# Minibinder variants against the mitochondrial 10 kDa heat shock protein

Target, the mitochondrial 10 kDa heat shock protein: MAATASAAAKQIQNKFKEVLPLLNRVLVKKPEVETVTKGGVVIPDGMEPKLNKATVVAVGPGEVSETGKVIPVGLKPGDEVILSNYDGIKIELENDEVYYLYKENEILAKVINE

Starting binder: SEEIYRLLERIVDLIEDMQQNGPSRKKLKELKDAHAKLEKAVEEEGGDEDLKQMVRRIKYYIDNYEEALQ

The predicted pose of the binder on its target:
């Protein structure tokens, strides 16, 4: 027994298999936020300093200047970054993985682990 | 070139809009038209490999939106 109408609706709302960032866009994965533990400790969102940390998944080829020069992105896959307050553009993949697309200038810092 | 820069800005605006608000046949047609102009301009400037890569990545978005709108 097939749910034909439901299957057709999913095909119309098809999601990307992968995302290839353009220009100086950077695709990141945001960590999940935990606010309550099984031990009964509640960590209020507003009282803990929250760095908007994320991991770079993919980067675009770079920004193109008015003269046609390509200026490569200063980040690479695997880098840890601190994001600005912008939410980014949410992108859902077919496997329900969620990623966010940011402009390079919306990324405040690269975390150095040396 | 200024033409390539302007085309890329327009294309990225269209893609980001369609990502946030959903694709439409009208916006997809605009994207296809801009992509064709970009491809021609890149060929006329000697086919910079970074720009060719962007042309191919834009085609991927176009194909995905066409599939979503079928």
């Amino acid at each position: 027994m097939a749910a034909t109408a439901s299957a057709a609706a999913k095909q119309i709302q098809n999601k990307f298999k992968e995302v290839l960032p353009l220009l100086n866009r950077v695709l990141v994965k945001k960590p999940e936020v935990e606010t309550v533990t099984k031990g009964g400790v509640v960590i209020p969102d507003g009282m803990e300093p929250k760095l908007n940390k994320a991991t770079v998944v993919a980067v675009g080829p770079g920004e193109v200047s008015e003269t046609g020069k390509v200026i490569p992105v200063g980040l690479k896959p695997g880098d840890e970054v601190i994001l600005s307050n912008y939410d980014g553009i949410k992108i859902e993949l077919e496997n329900d993985e969620v990623y966010y697309l940011y402009k390079e200038n919306e990324i405040l810092a690269k975390v150095i682990n040396e | 070139s200024e033409e390539i820069y302007r085309l890329l800005e327009r294309i990225v605006d269209l893609i980001e809009d369609m990502q946030q608000n959903g694709p439409s046949r009208k916006k997809l047609k605009e994207l296809k038209d801009a992509h064709a102009k970009l491809e021609k301009a890149v060929e006329e400037e000697g086919g910079d490999e970074d720009l060719k890569q962007m042309v191919r990545r834009i085609k991927y978005y176009i194909d995905n939106y066409e599939e979503a709108l079928q």

All structures and binding outcomes here are computed, not measured.

## M54D

Incorporating M54D is predicted to reduce affinity relative to the starting design, which remains the reference (the best design so far). The binder's Met54, on helix 3, sits among the target's Leu23, Pro61, Val64 and Val70. The variant cannot be placed reliably on the target, probably because burying a charged aspartate among these nonpolar residues is costly.

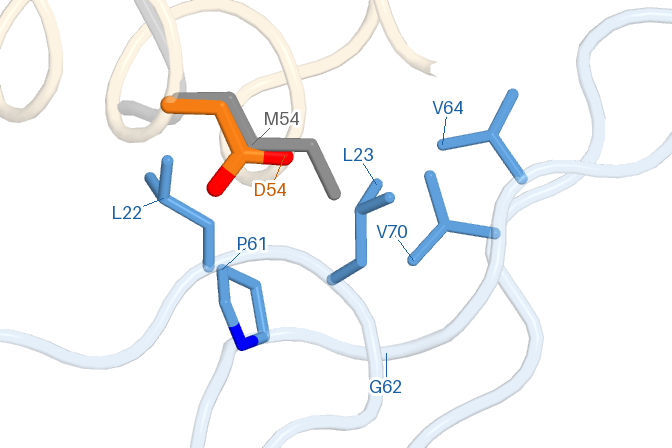
M54D laid onto the reference pose near target Leu23, Pro61, Val64 and Val70, with the old side chain gray, the new one orange and target residues blue. Here and below, any dashes link polar atoms that lie close in one sampled model; the text counts only contacts that most of the models share.

## Y5I+D50L+Y61L

The prediction for Y5I+D50L+Y61L is reduced binding. In the reference, binder Tyr5 lies against target Glu66 and binder Asp50 against target Val70. Binder Tyr61 meets the target's Phe16 and Leu22 and hydrogen-bonds to its Leu20 backbone. A leucine side chain cannot make that bond, but the variant has no trustworthy modelled complex and no single swap can be blamed.

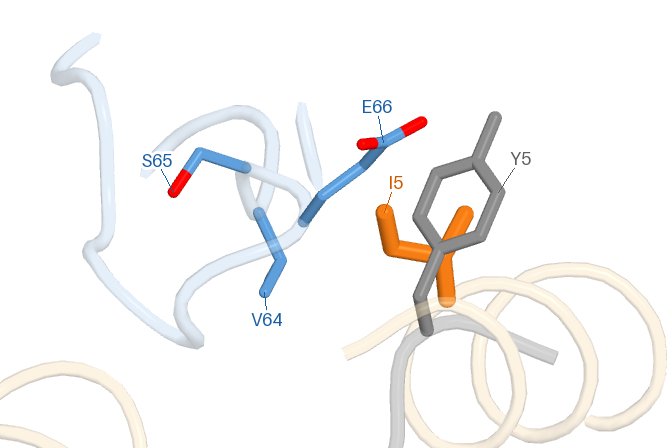
Y5I beside target Val64, Ser65 and Glu66.

## Q53E

Against the reference, Q53E is predicted to leave binding about the same. Either side chain at this helix 3 position only grazes target Pro61, which may be why the charge is tolerated. Elsewhere, new hydrogen bonds to the target backbone at Lys15 and Lys17 accompany a lost contact with target Leu20. The swap is not kept.

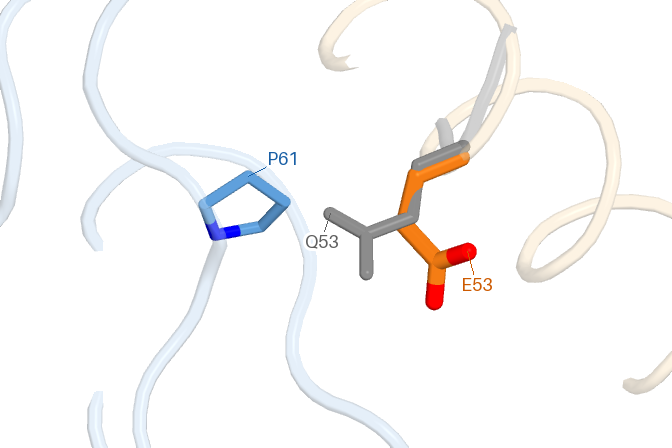
Q53E next to target Pro61.

## Q19L

With Q19L installed, the binder is expected to prove far superior, and this variant becomes the reference. Position 19, on helix 1, contacts target Phe16 both before and after. Leucine probably suits that aromatic ring better than a polar amide, which gives up bonds to water when buried. Binder Pro23 also gains contact with target Ile12, while binder Gln20 leaves target Ile89.

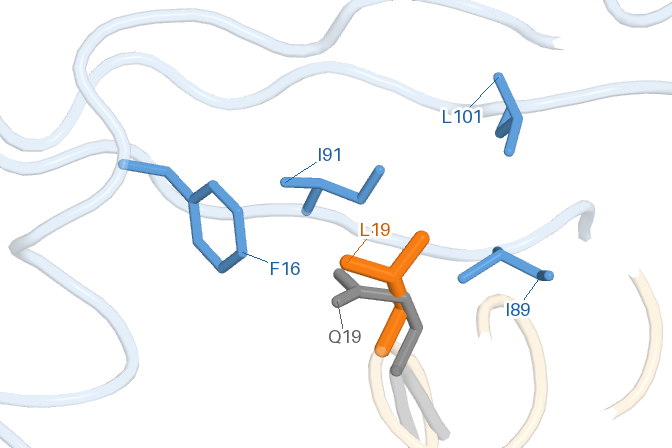
Q19L with target Phe16, Ile89, Ile91 and Leu101.

## S1Y

Carrying S1Y, the binder forms a weaker predicted interaction than the reference does. Its N-terminal Ser1 makes a backbone-to-backbone hydrogen bond with target Thr67, whereas tyrosine rests against the target's Thr67 and Gly68. The neighbouring backbone bond between binder Glu2 and target Glu66 also disappears. The ring's contacts seem a poor exchange for main-chain pairing with this loop.

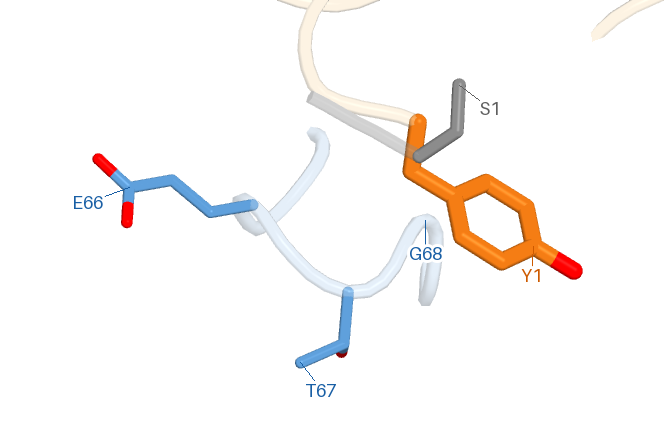
S1Y beside target Glu66, Thr67 and Gly68.

## Y60V

Incorporating Y60V boosts predicted affinity, and the swap is carried forward. Binder Tyr60, on helix 3, touches the target's Phe16 and Leu20 and hydrogen-bonds to its Glu18 backbone; valine simply leans on that glutamate. Meanwhile, binder Leu19 and Gln20 reach target Ile89 and binder Gln53 reaches target Pro61, although binder Glu2 loses its backbone bond. Removing the rigid ring may let the helices settle more closely.

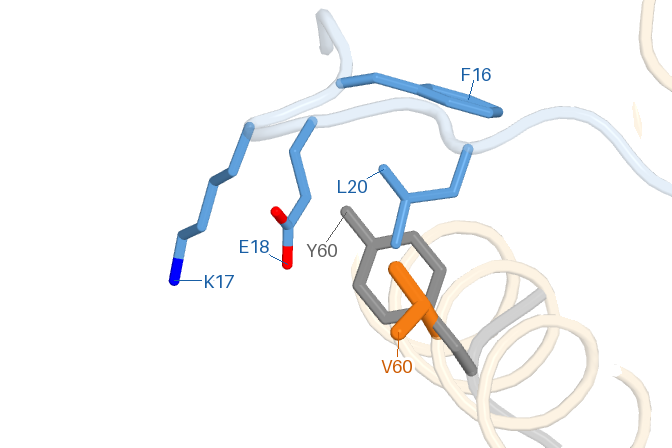
Y60V with target Phe16, Lys17, Glu18 and Leu20.

## D50A+Y61N+N64M

For D50A+Y61N+N64M, the predicted call is greatly reduced binding. Binder Tyr61 engages the target's Phe16, Val19 and Leu22 and bonds to its Leu20 backbone, while asparagine hardly reaches the surface. Binder Ala50 still meets target Val70, and binder Met64 retains target Phe16 but lacks asparagine's bond to the target's Glu18 backbone. Binder Leu19 also comes away from Phe16. Losing the tyrosine is a plausible cause, though this variant does not isolate it.

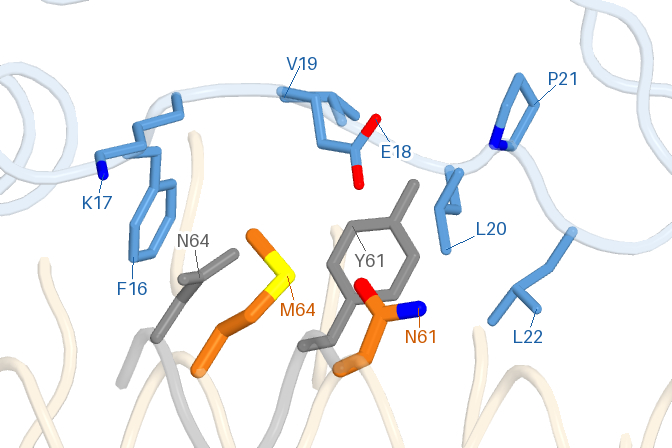
Y61N and N64M along the target stretch from Phe16 to Leu22.

## E44R

Compared with the reference, E44R leaves predicted binding essentially unchanged and is not adopted. Binder position 44 lies on helix 2 and has no lasting contact with the target in either form, so even a charge reversal appears to matter little.

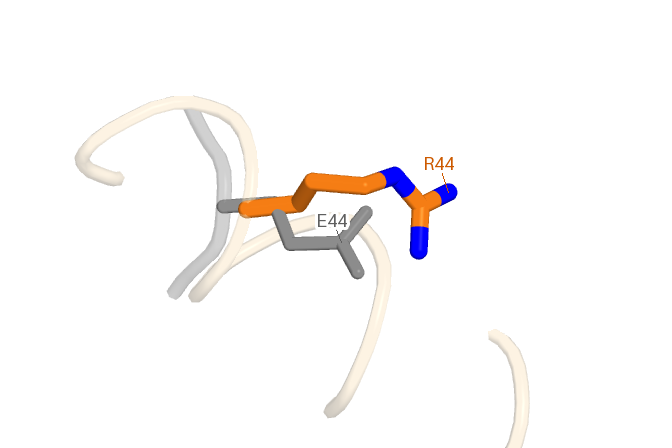
E44R, with no target residue near enough to be drawn.

## I15V+N64M+A68M

With I15V+N64M+A68M installed, the binder is predicted to be superior and becomes the reference. On helix 1, Val15 settles against target Leu22, which isoleucine only brushes. On helix 3, Met64 trades a bond to the target's Glu18 backbone for contact with its Lys17 while staying on its Phe16. Binder Met68 reaches that ring too, whereas alanine merely skims target Asn14.

Binder Tyr61 loses touch with Phe16, but new contacts form with the target's Leu20, Val64 and Leu101. Flexible nonpolar cover for Phe16 may explain the gain, although the swaps' contributions cannot be separated.

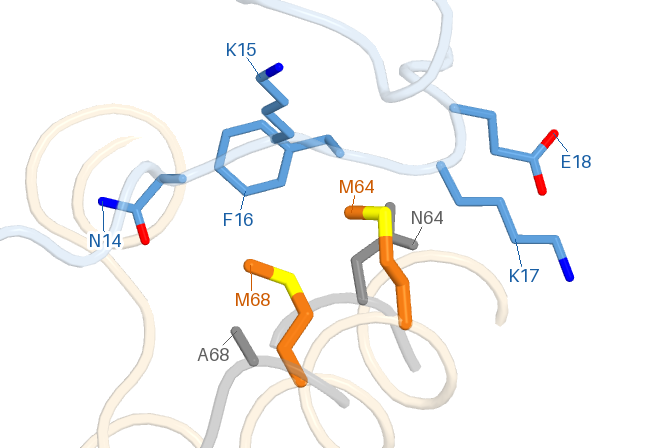
N64M and A68M near the target stretch from Asn14 to Glu18, including Phe16.

## L19Y

Carrying L19Y, the binder forms a far weaker modelled interaction than the reference. Tyrosine keeps leucine's contact with target Phe16, adds the target's Val19 and Ile91, and bonds to its Glu18 backbone. However, binder Gln53 and Arg57 both leave target Pro61, and Arg57 loses its bond to the target's Val59 backbone. The larger side chain may tilt the binder, gaining local contacts at the expense of helix 3.

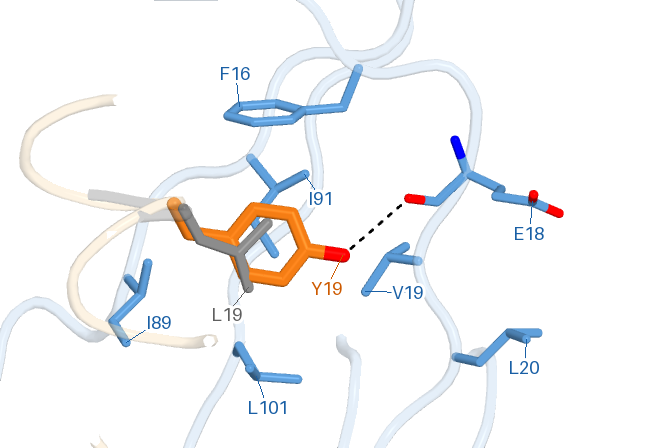
L19Y among target Phe16, Glu18, Val19 and Ile91.

## E2H+D50A

Incorporating E2H+D50A is expected to boost affinity, and both swaps join the reference. The contacts do not explain why: binder position 2 keeps its backbone bond with target Glu66, and binder position 50 stays against target Val70. Removing negative charge beside a glutamate or a nonpolar valine could help, but neither swap is tested alone.

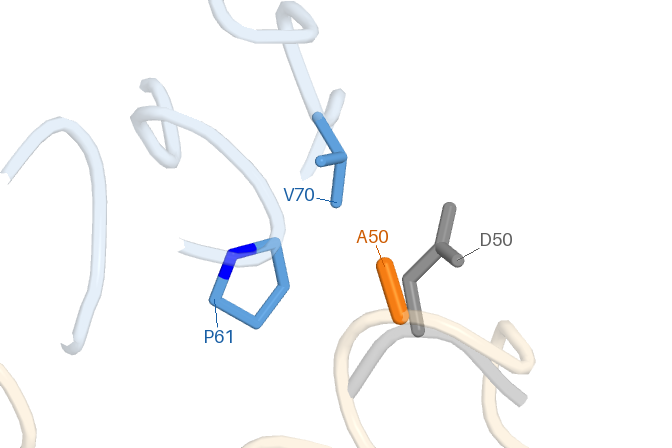
D50A with target Pro61 and Val70.

## G22T+Y65W+M68I

The computed result for G22T+Y65W+M68I is reduced binding. Thr22, in a binder loop, picks up target Ile12, and binder Trp65 keeps tyrosine's contact with target Phe16 while hydrogen-bonding to target Asn14. Binder Ile68, however, misses the Phe16 ring that methionine reaches, and binder Glu16 loses close packing with the target's Arg25 and Leu101. These losses may outweigh the gains, with no one swap clearly responsible.

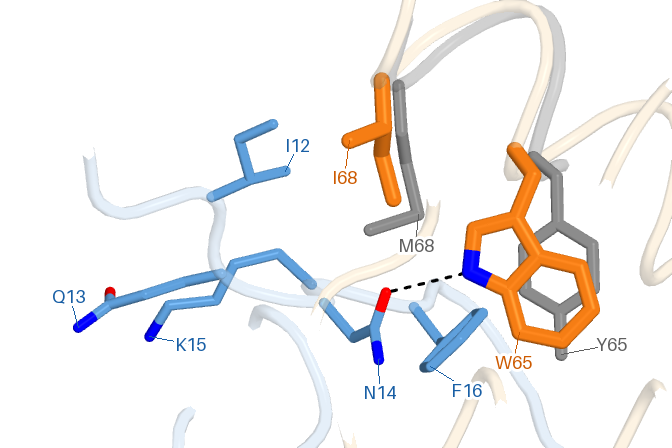
M68I and Y65W along the target stretch from Ile12 to Phe16.

## N21Q

Against the reference, N21Q is predicted to make little difference and is not retained. Binder Asn21, at the end of helix 1, has no persistent target partner. The longer glutamine only just reaches target Asn14, apparently too lightly to matter.

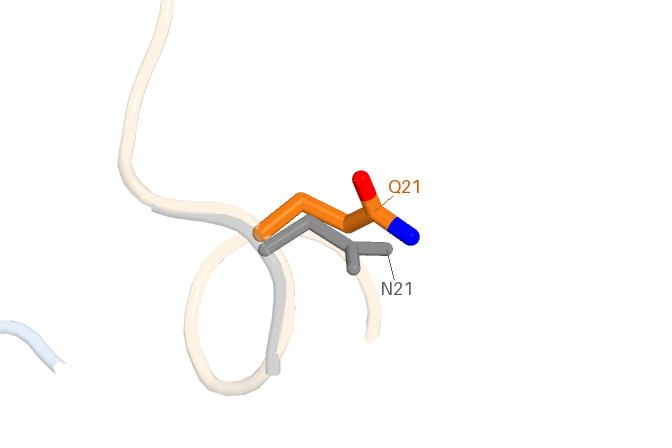
N21Q, with no target residue close enough to appear.

## L8F

With L8F installed, the binder is expected to prove inferior to the reference. Both side chains extend from helix 1 to the target's Leu23 and Val64. With phenylalanine, though, binder Tyr5 leaves target Ser65, binder Gln53 leaves target Pro61, and binder Arg57 loses its bond to the target's Val59 backbone. The ring probably takes up too much room and holds its neighbours away.

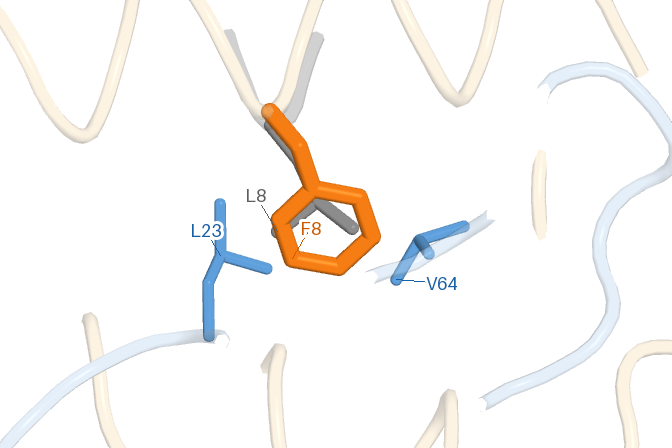
L8F against target Leu23 and Val64.

## V12T

Carrying V12T, the binder forms a predicted interaction that roughly matches the reference's. Binder Val12, on helix 1, touches the target's Leu22 and Leu23; threonine keeps only the latter, and binder Met54 also loses Leu22. Threonine's similar branched shape may make its hydroxyl tolerable. Valine stays.

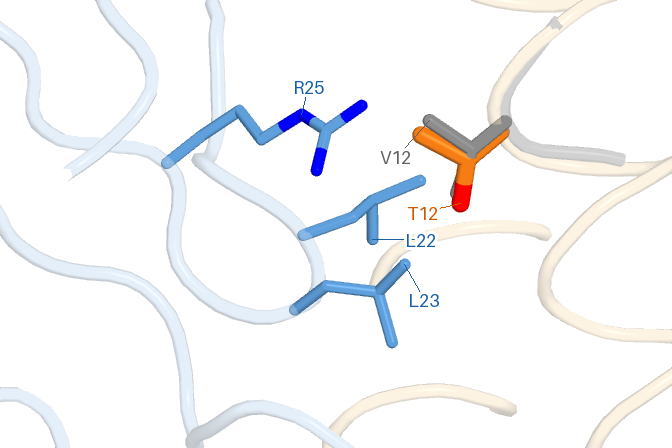
V12T near target Leu22, Leu23 and Arg25.

## V60R

Incorporating V60R does not appreciably alter predicted affinity, so the reference keeps valine. Arginine preserves the contacts with the target's Glu18 and Leu20 and adds a salt bridge to that glutamate. The cost of desolvating and ordering a flexible charged side chain may cancel the benefit. Its tolerance also suggests that tyrosine's drawback here is shape more than size.

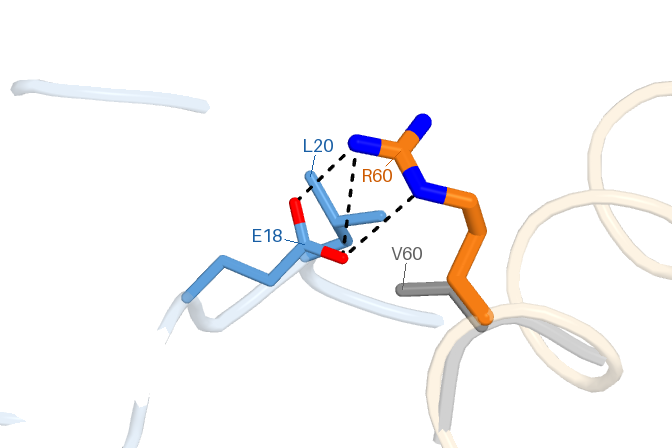
V60R with target Glu18 and Leu20.

## M54F+M64Q+M68Q

For M54F+M64Q+M68Q, the prediction is sharply reduced binding. Binder Phe54 keeps methionine's contacts with the target's Leu22, Leu23 and Pro61 and adds its Val64, but binder Leu8 loses target Leu23 and binder Arg57 loses its bond to target Val59. Both glutamines abandon target Phe16 and bond to the target backbone instead, Gln64 at Lys17 and Glu18, and Gln68 at Lys15. Crowding at position 54, lost nonpolar cover for Phe16, or both could be responsible.

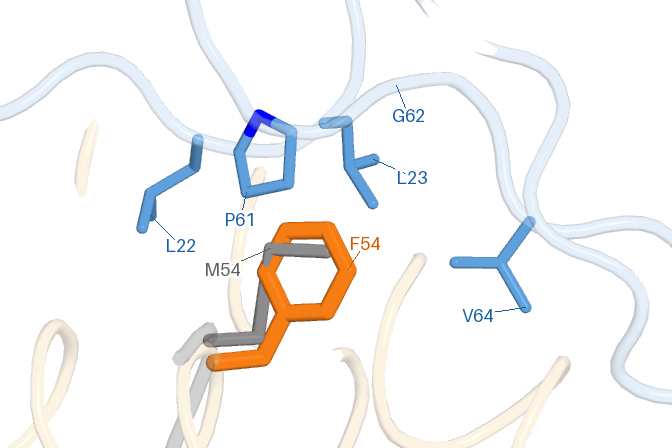
M54F among target Leu22, Leu23, Pro61 and Val64.

## Q53E on the updated reference

Against the current reference, Q53E is again predicted to leave binding about the same and is not kept. Binder Gln53 now rests on target Pro61, and glutamate does likewise. The two are nearly identical in shape, which seems to count for more than charge here.

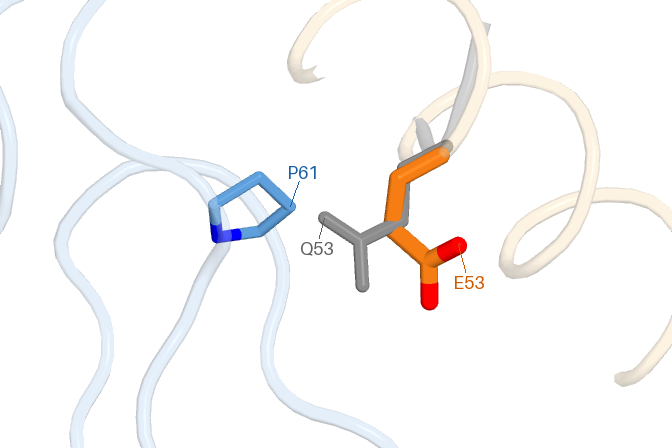
Q53E alongside target Pro61.

## E2H+I15V+Q19L+D50A+Y60V+N64M+A68M

The best design overall combines these retained swaps. Its interface is modelled with confidence, and it is predicted to bind far better than the starting design.

Final binder: SHEIYRLLERIVDLVEDMLQNGPSRKKLKELKDAHAKLEKAVEEEGGDEALKQMVRRIKVYIDMYEEMLQ

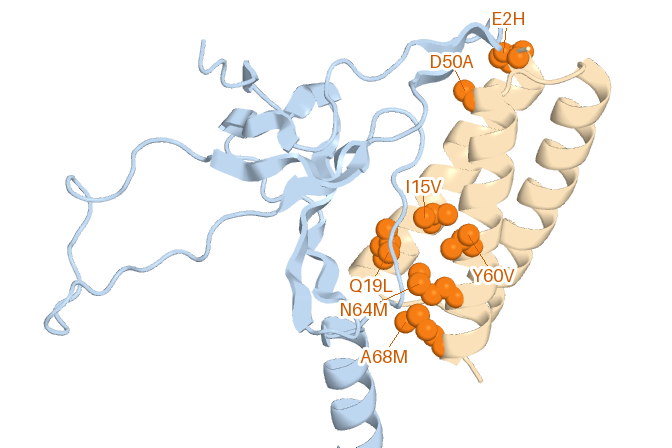
The whole final complex, with the target pale blue, the binder pale orange and side chains that differ from the start as orange spheres.

## What the target wants from a binder

The predictions favor nonpolar side chains on helices 1 and 3 covering two target patches. Around target Phe16, the clearest preference is leucine at binder position 19, where polar glutamine and bulky tyrosine both fare far worse. Binder Met64, Tyr65 and Met68 complete that cover, although their support comes only from combined swaps.

The target's Leu22, Leu23, Pro61, Val64 and Val70 form the other patch, met by binder Leu8, Val12, Val15, Ala50, Leu51, Met54 and Ile58. Aliphatic side chains and methionine appear to suit it, with threonine tolerated at position 12. Aspartate at 54 and phenylalanine at 8 each weaken predicted binding.

The favored design also keeps its polar anchors: binder Glu16 forms a salt bridge with target Arg25, binder Arg57 and Tyr61 hydrogen-bond to the target backbone, and the binder's N-terminus pairs with the target's Glu66 and Thr67. Binder position 60 accepts valine or arginine, the swaps tried at 21, 44 and 53 change little, and replacing the acids at 2 and 50 together helps. The predictions argue against tyrosine at binder positions 1, 19 and 60, and more broadly against aromatic bulk that adds nearby contacts while loosening the rest of the interface.